# Designing a nanobody against a bacterial acylphosphatase

The target is acylphosphatase from Thermoanaerobacterium sp. RBIITD, an enzyme that hydrolyzes acyl phosphates.

Target sequence: MMCVLAIININGIVKIEKKMCIRKGCIPTMKKMVHLKLTGYVQGVGLRYSVYRMACNLNITGYAKNLYDGSVEIVAEGDEENIKELIYYIKNGLRWAQVDNVEEKWEDYKGEYSNFDIR

Starting nanobody: QVQLQESGGGLVQAGDSLRLSCTTSGSTYNIDMLGWFRQAPGEEREFGASILWDGITYYADSVKGRFTISRDNAKNTVYLQMNSLKAEDTAVYYCAARQPTKYTSYKFTIYWGQGTQVTVSS

Co-folded model of the target and the binder:
């Protein structure tokens, strides 16, 4: 993962994290909102709690909710790159869930959530 | 294919200890992870603990320091030692086994036991 912004300045020493940071640090991150629908073996396997923990670590707000059709709905607001990291975790990092498909609908940031809830 | 049978549940007092056992049988040669989940009345089944083929363990925050998962390969058995039990530990406890589909670990099958009831009274 590359930060495309300016060179990161740490203690007066120029440091390039991920080869793309220049001048005043990383790329200005855009805040975004995404609606996700996860299908597969996604309920009853600790998925919502795992997503909640990762979202909190990434300063992502929103919620994760079991739907009656057996899928999981996730709404995530925050830094676009952190949301992409959350999606990568959902696809690759869960140990007991088997996520067969992730539908993504990206939207402009609305600032509707102050925390991340398990619903 | 893979069968799991839990045992060791029962009624205990808060503060007591209890050890659950789960015997595995069938086509178990490539199971890469064993674990315990629990489901309290009215709640979704939640993760408790897991042990990987290489011995690495993971625990839910709610049980860290009180529960210990272990296994005895000679007996094809995985254990959950539960210490300092609390009323909120009351649940049906399910053993689970993860078997990768053939030559890859990115797809897998989870086998579940039938569950054993643990009730912790005050």
């Amino acid at each position: 993962m590359m930060c495309v912004l300016a060179i990161i300045n740490i203690n007066g020493i120029v440091k390039i994290e991920k080869k793309m940071c220049i001048r005043k640090g990383c790329i200005p991150t855009m805040k975004k909102m995404v609606h996700l629908k996860l299908t597969g073996y996604v309920q009853g396997v600790g998925l919502r709690y795992s997503v909640y923990r990762m979202a909190c670590n990434l300063n992502i707000t929103g919620y994760a909710k079991n739907l009656y059709d057996g899928s999981v709905e996730i709404v995530a607001e925050g830094d676009e790159e952190n949301i992409k990291e959350l999606i990568y975790y959902i696809k690759n990092g869960l140990r007991w869930a088997q996520v067969d498909n992730v539908e993504e609908k990206w939207e402009d940031y609305k600032g509707e959530y102050s925390n991340f809830d398990i619903r | 294919q893979v069968q799991l049978q839990e045992s060791g549940g029962g009624l205990v007092q808060a503060g007591d200890s209890l050890r659950l056992s789960c015997t595995t049988s069938g086509s178990t040669y490539n199971i890469d992870m064993l674990g315990w989940f629990r489901q309290a009345p009215g709640e979704e089944r939640e993760f408790g603990a897991s042990i990987l083929w290489d011995g690495i363990t993971y625990y839910a925050d709610s049980v860290k320091g009180r529960f210990t998962i272990s296994r005895d390969n000679a007996k094809n058995t995985v254990y959950l030692q539960m210490n300092s039990l609390k009323a909120e530990d009351t649940a049906v406890y399910y053993c689970a086994a993860r078997q990768p589909t053939k030559y890859t670990s990115y797809k897998f099958t989870i086998y579940w036991g039938q569950g054993t009831q643990v009730t912790v009274s005050s």

The site spans two target loops, G44–G46 and R95–Q98, along with helix residues R48, Y49 and R53 and strand residue N66. Numbering is sequential along each chain, with no antibody scheme.

All structures and binding changes here are computed, and none are measured. Each candidate mutates the parent, the best nanobody so far, and is compared with it.

## S50I

Binder S50, in CDR2, lies against target W96. What does isoleucine do here?

Predicted affinity is much lower, and no reliable pose emerges. A bulky, branched hydrocarbon may fit poorly beside the tryptophan.

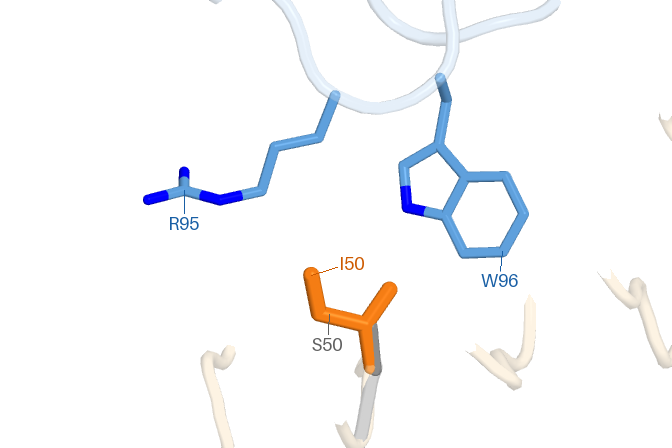
S50I, overlaid on the parent's pose near target R95 and W96, with the old side chain gray, the new one orange and target residues blue. Only one of the repeated predictions is pictured each time, with dashes for its possible hydrogen bonds; only those that persist from model to model count as bonds in the text.

## L34F + I110K

Binder L34 in CDR1 grazes target W96, while I110 in CDR3 packs against it. How do phenylalanine and lysine fare?

The pair gives far lower predicted affinity and no dependable pose. Lysine may put charge into a hydrophobic contact, or phenylalanine may disturb the fold.

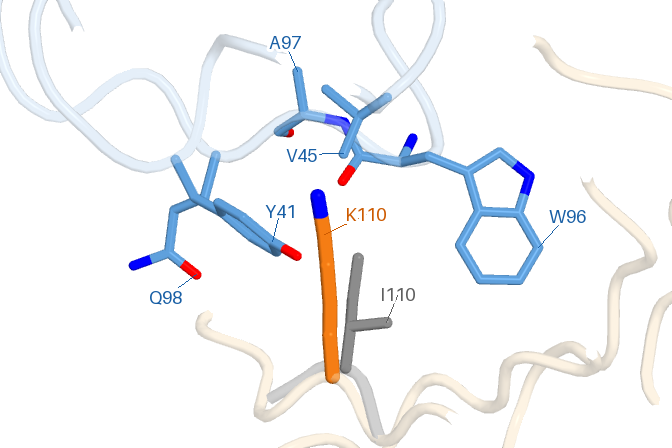
I110K, overlaid on the parent's pose near target V45, W96 and Q98.

## M33I + A96Q

Binder M33 in CDR1 rests on target R95 and W96, and binder A96 in CDR3 also meets that tryptophan. What follows from changing both?

Predicted affinity is much lower, with the pose uncertain. Glutamine may overfill alanine's space, though isoleucine's branching could also be responsible.

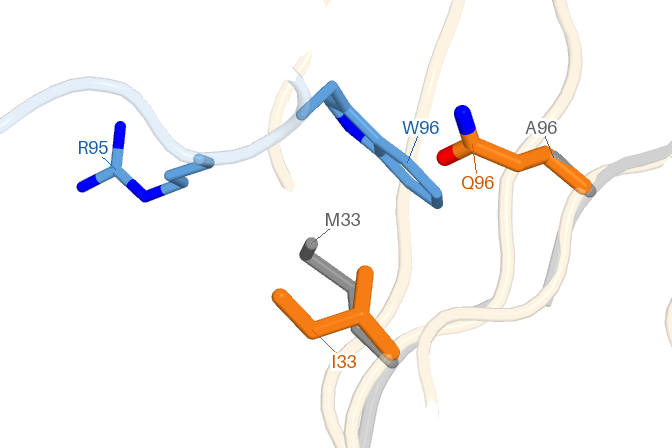
M33I and A96Q, overlaid on the parent's pose near target R95 and W96.

## Y58H + K107D

Binder Y58 in CDR2 packs against and hydrogen-bonds to target R95, while K107 in CDR3 brushes target Q98. What do histidine and aspartate bring?

They bring lower predicted affinity and no trustworthy pose. Histidine may partner the arginine less well, but its effect cannot be separated from the charge reversal.

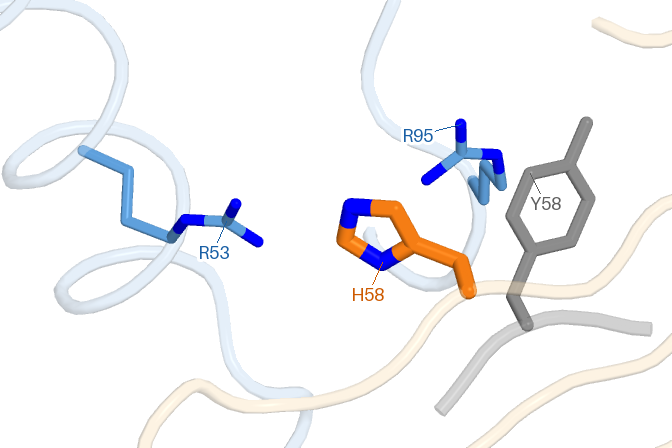
Y58H near target R53 and R95.

## S50D

Binder S50 sits against target W96. What happens with an acid there?

Predicted affinity is higher, and this candidate becomes the parent. D50 forms a salt bridge with target R95 and both packs against and hydrogen-bonds to W96. Binder R98 gains packing on that tryptophan, while Y58 loses its hydrogen bond to target R95. Unlike isoleucine, aspartate can satisfy both the arginine's charge and the indole NH, which probably explains the gain.

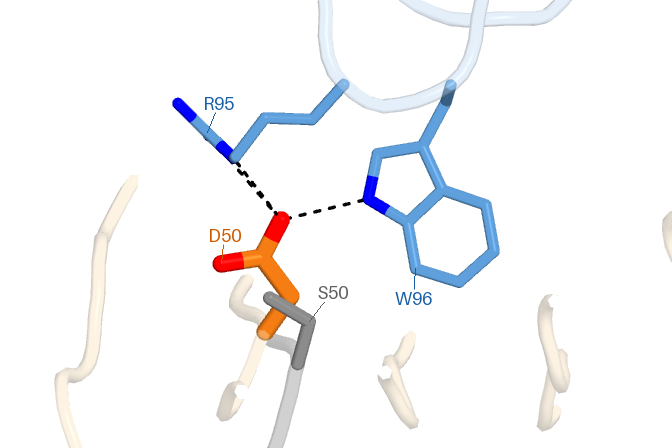
S50D beside target R95 and W96.

## G35V + A96W

Binder G35 in CDR1 lightly touches target W96, and binder A96 packs against it. What is the effect of enlarging both?

Predicted affinity is far lower, and the complex cannot be modelled reliably. Either side chain could take up room the target's tryptophan needs.

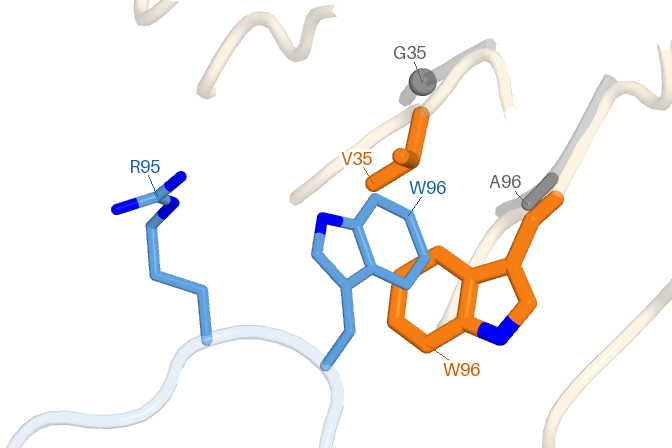
A96W and G35V, overlaid on the parent's pose near target R95 and W96.

## F108V

Binder F108 in CDR3 packs against target W96 and A97, and its backbone hydrogen-bonds to Q98. How does valine compare?

This candidate has much lower predicted affinity. V108 only skims target Q98, without the packing or the hydrogen bond. Branching next to the backbone may disfavor the loop shape that makes this bond.

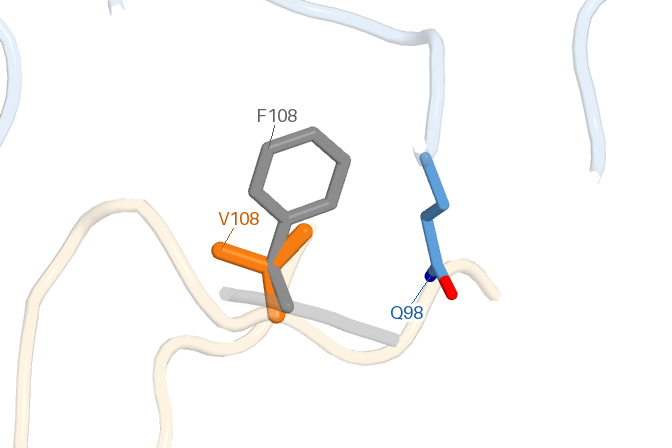
F108V near target Q98, with the parent laid onto the new pose.

## L52R + Y59P

In CDR2, binder L52 and Y59 just reach target R95 and R53, respectively. What do arginine and proline change?

Predicted affinity is about the same, so the parent stays. R52 grazes target N11, and P59 has no steady contact. Both positions appear peripheral.

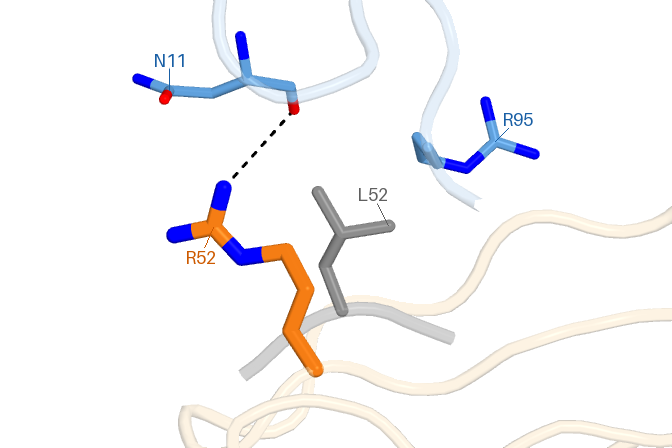
L52R near target N11 and R95.

## F108K

Binder F108 offers its ring to target W96 and A97 and its backbone to Q98. What if it becomes lysine?

Predicted affinity hardly moves, and the parent is retained. K108 keeps the backbone bond to target Q98 and adds a hydrogen bond to the backbone of A97. These polar contacts may matter more than the ring.

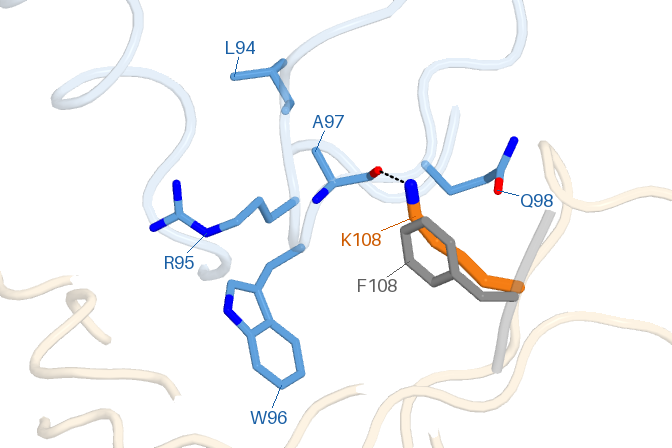
F108K beside target R95, W96, A97 and Q98.

## F108G

What happens when glycine removes the binder F108 ring that lies on target W96 and A97?

Again predicted affinity is essentially unchanged, as is the parent. G108 preserves the backbone bond to target Q98. Binder K107 gains a hydrogen bond to the backbone of target V99, while binder R98 stops packing on target W96. Glycine and lysine both keep the bond valine loses, suggesting that the backbone is what counts.

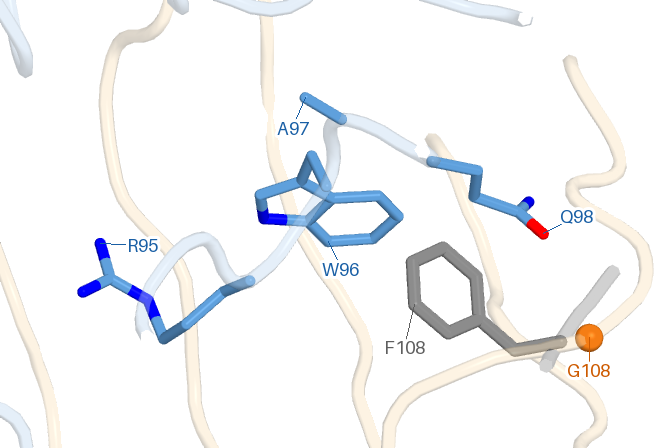
G108 replacing F108 near target W96, A97 and Q98.

## G35T

Binder G35 makes only glancing contact with target W96. How does threonine do?

Predicted affinity is much lower. T35 packs against the tryptophan, but binder A96 no longer does. The added side chain probably keeps the indole from seating properly, so a new contact need not help.

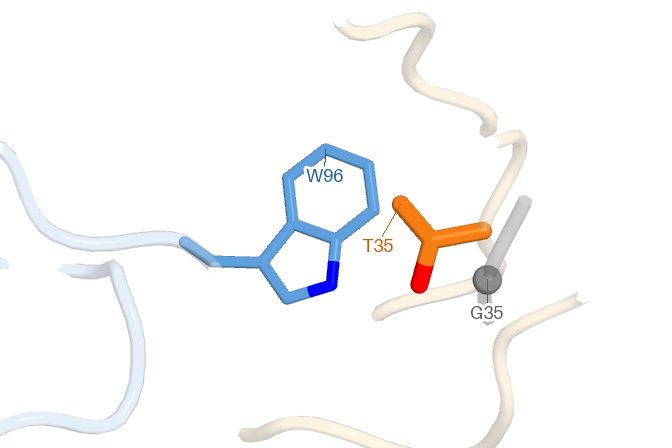
G35T beside target W96.

## M33L + I110V

Binder M33 contacts target R95 and W96, and I110 contacts W96. What comes of two conservative hydrophobic swaps?

Predicted affinity is higher, and both mutations enter the parent. L33 and V110 keep the same partners, so the contacts do not explain the gain. A subtly better fit is possible, but neither mutation can be credited alone.

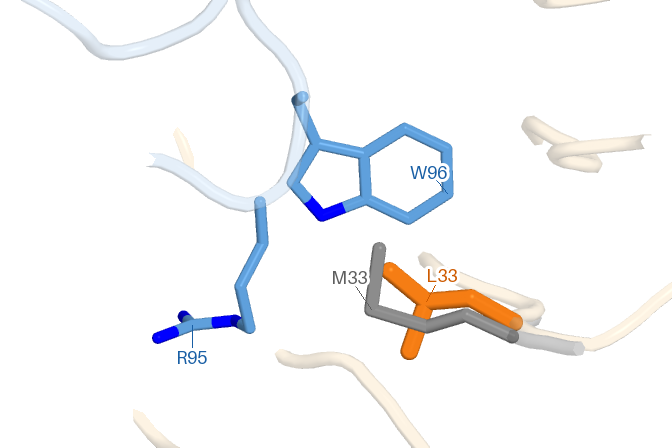
M33L beside target R95 and W96.

## Y59Q + F108D

Binder Y59 brushes target R53, while F108 meets target W96, A97 and Q98. How do glutamine and aspartate fare?

Together they give lower predicted affinity. Q59 has no steady contact, and D108 keeps only the backbone bond to target Q98. Binder D61 and K107 gain packing on target Y49 and Q98, respectively. The contacts leave the drop unexplained, since glycine also lacks the ring; an acid may be unwelcome here, or Y59Q may contribute.

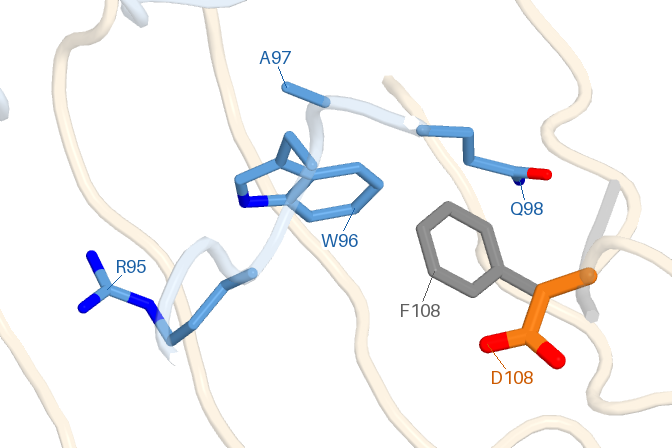
F108D near target W96, A97 and Q98.

## L34H + R98G

Binder L34 grazes target W96. Binder R98, in CDR3, packs against that tryptophan and hydrogen-bonds to the backbone of target R95. What do histidine and glycine do?

Predicted affinity is far lower, and the pose shifts. Both new residues only skim target W96, while binder D50 and F108 lose packing on target R95 and W96, respectively. Losing the arginine's anchor is a likely cause, though histidine may also unsettle the fold.

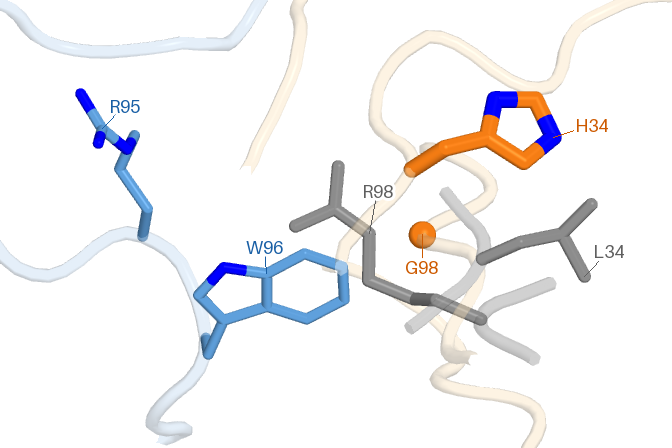
R98G and L34H near target R95 and W96.

## Y58D + Y103T

Binder Y58 rests against target R95, while Y103 in CDR3 has no steady target contact. What results from aspartate and threonine?

The pair has higher predicted affinity and is carried forward. D58 still packs against target R95 and forms salt bridges with both R53 and R95; T103 stays off the interface. Binder F47 and A60 gain packing on target Y49, while binder E44 loses its contacts with target G44, and D50 its packing on target R95. Charge pairing is the likeliest reason, though Y58D is not tested alone.

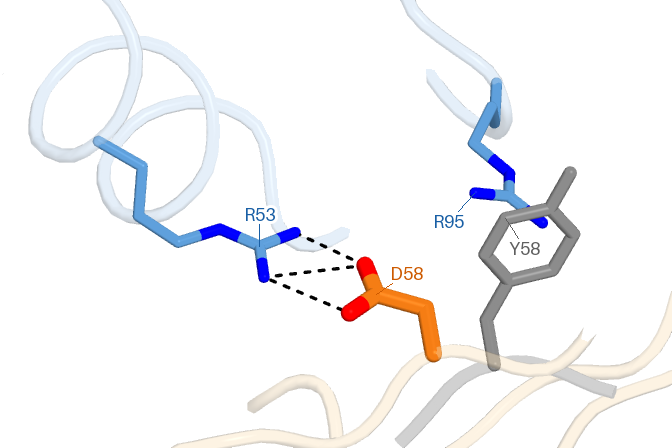
Y58D beside target R53 and R95.

## L33M + D58Y

Binder L33 packs against target R95 and W96, and D58 bridges target R53 and R95. What does restoring the starting residues do?

Predicted affinity is lower. M33 keeps the same partners and binder E44 regains target G44, but Y58 only packs against target R95. The lost salt bridges probably matter, although methionine may share the cost.

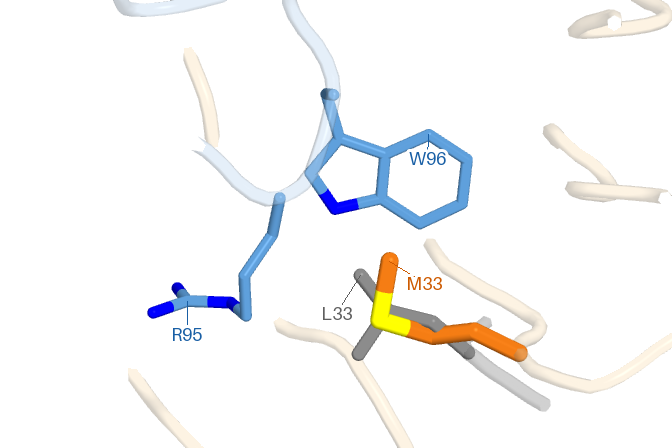
L33M beside target R95 and W96.

## L33F + Y106F

Binder L33 lies on target R95 and W96, while Y106 in CDR3 just reaches target Q98. How do two phenylalanines compare?

Predicted affinity stays about level, and the parent stands. F33 keeps leucine's partners, and F106 packs against target N92. Binder E44 regains target G44, and F108 adds packing on target R95. These extra contacts bring no evident benefit.

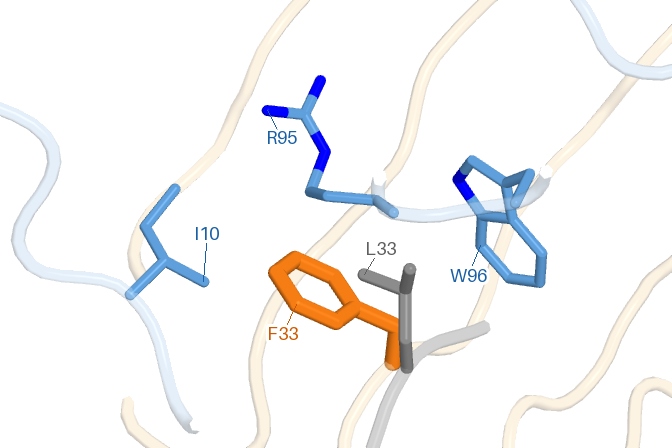
L33F near target I10, R95 and W96.

## What this target wants

The best design carries M33L + S50D + Y58D + Y103T + I110V. Its interface is confidently modelled, and its predicted affinity is much higher than at the start.

Final nanobody: QVQLQESGGGLVQAGDSLRLSCTTSGSTYNIDLLGWFRQAPGEEREFGADILWDGITDYADSVKGRFTISRDNAKNTVYLQMNSLKAEDTAVYYCAARQPTKTTSYKFTVYWGQGTQVTVSS

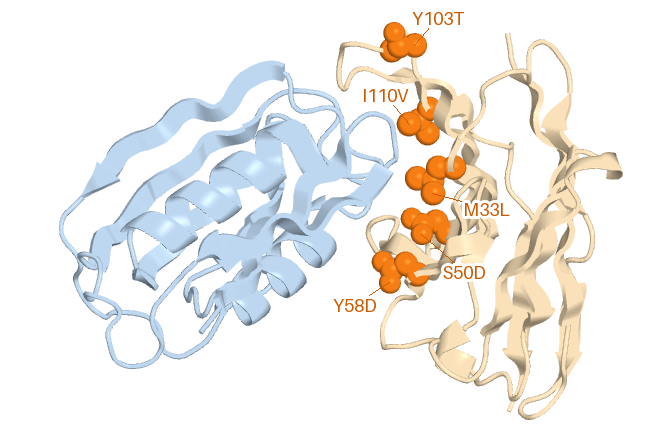
The final complex, with the target pale blue, the binder pale orange and side chains that differ from the start as orange spheres.

The predictions favor a snug pocket for target W96. Binder L33, F37, A96 and V110 line it with hydrophobic side chains, G35 leaves room, and R98 packs alongside while holding the backbone of target R95. They also favor acids facing the target's arginines: binder D50 at R95, and D58 between R53 and R95.

At binder position 108, the backbone bond to target Q98 seems more important than the ring. The framework contacts, never mutated here, include binder E44 with target R48 and N66, and binder F47, A60 and D61 with target Y49.

The predictions argue against isoleucine at binder position 50, added bulk at 35 and valine at 108. Less certainly, because these changes come in pairs, they disfavor enlarging binder A96, replacing L34, removing R98, or placing lysine at 110 or aspartate at 108.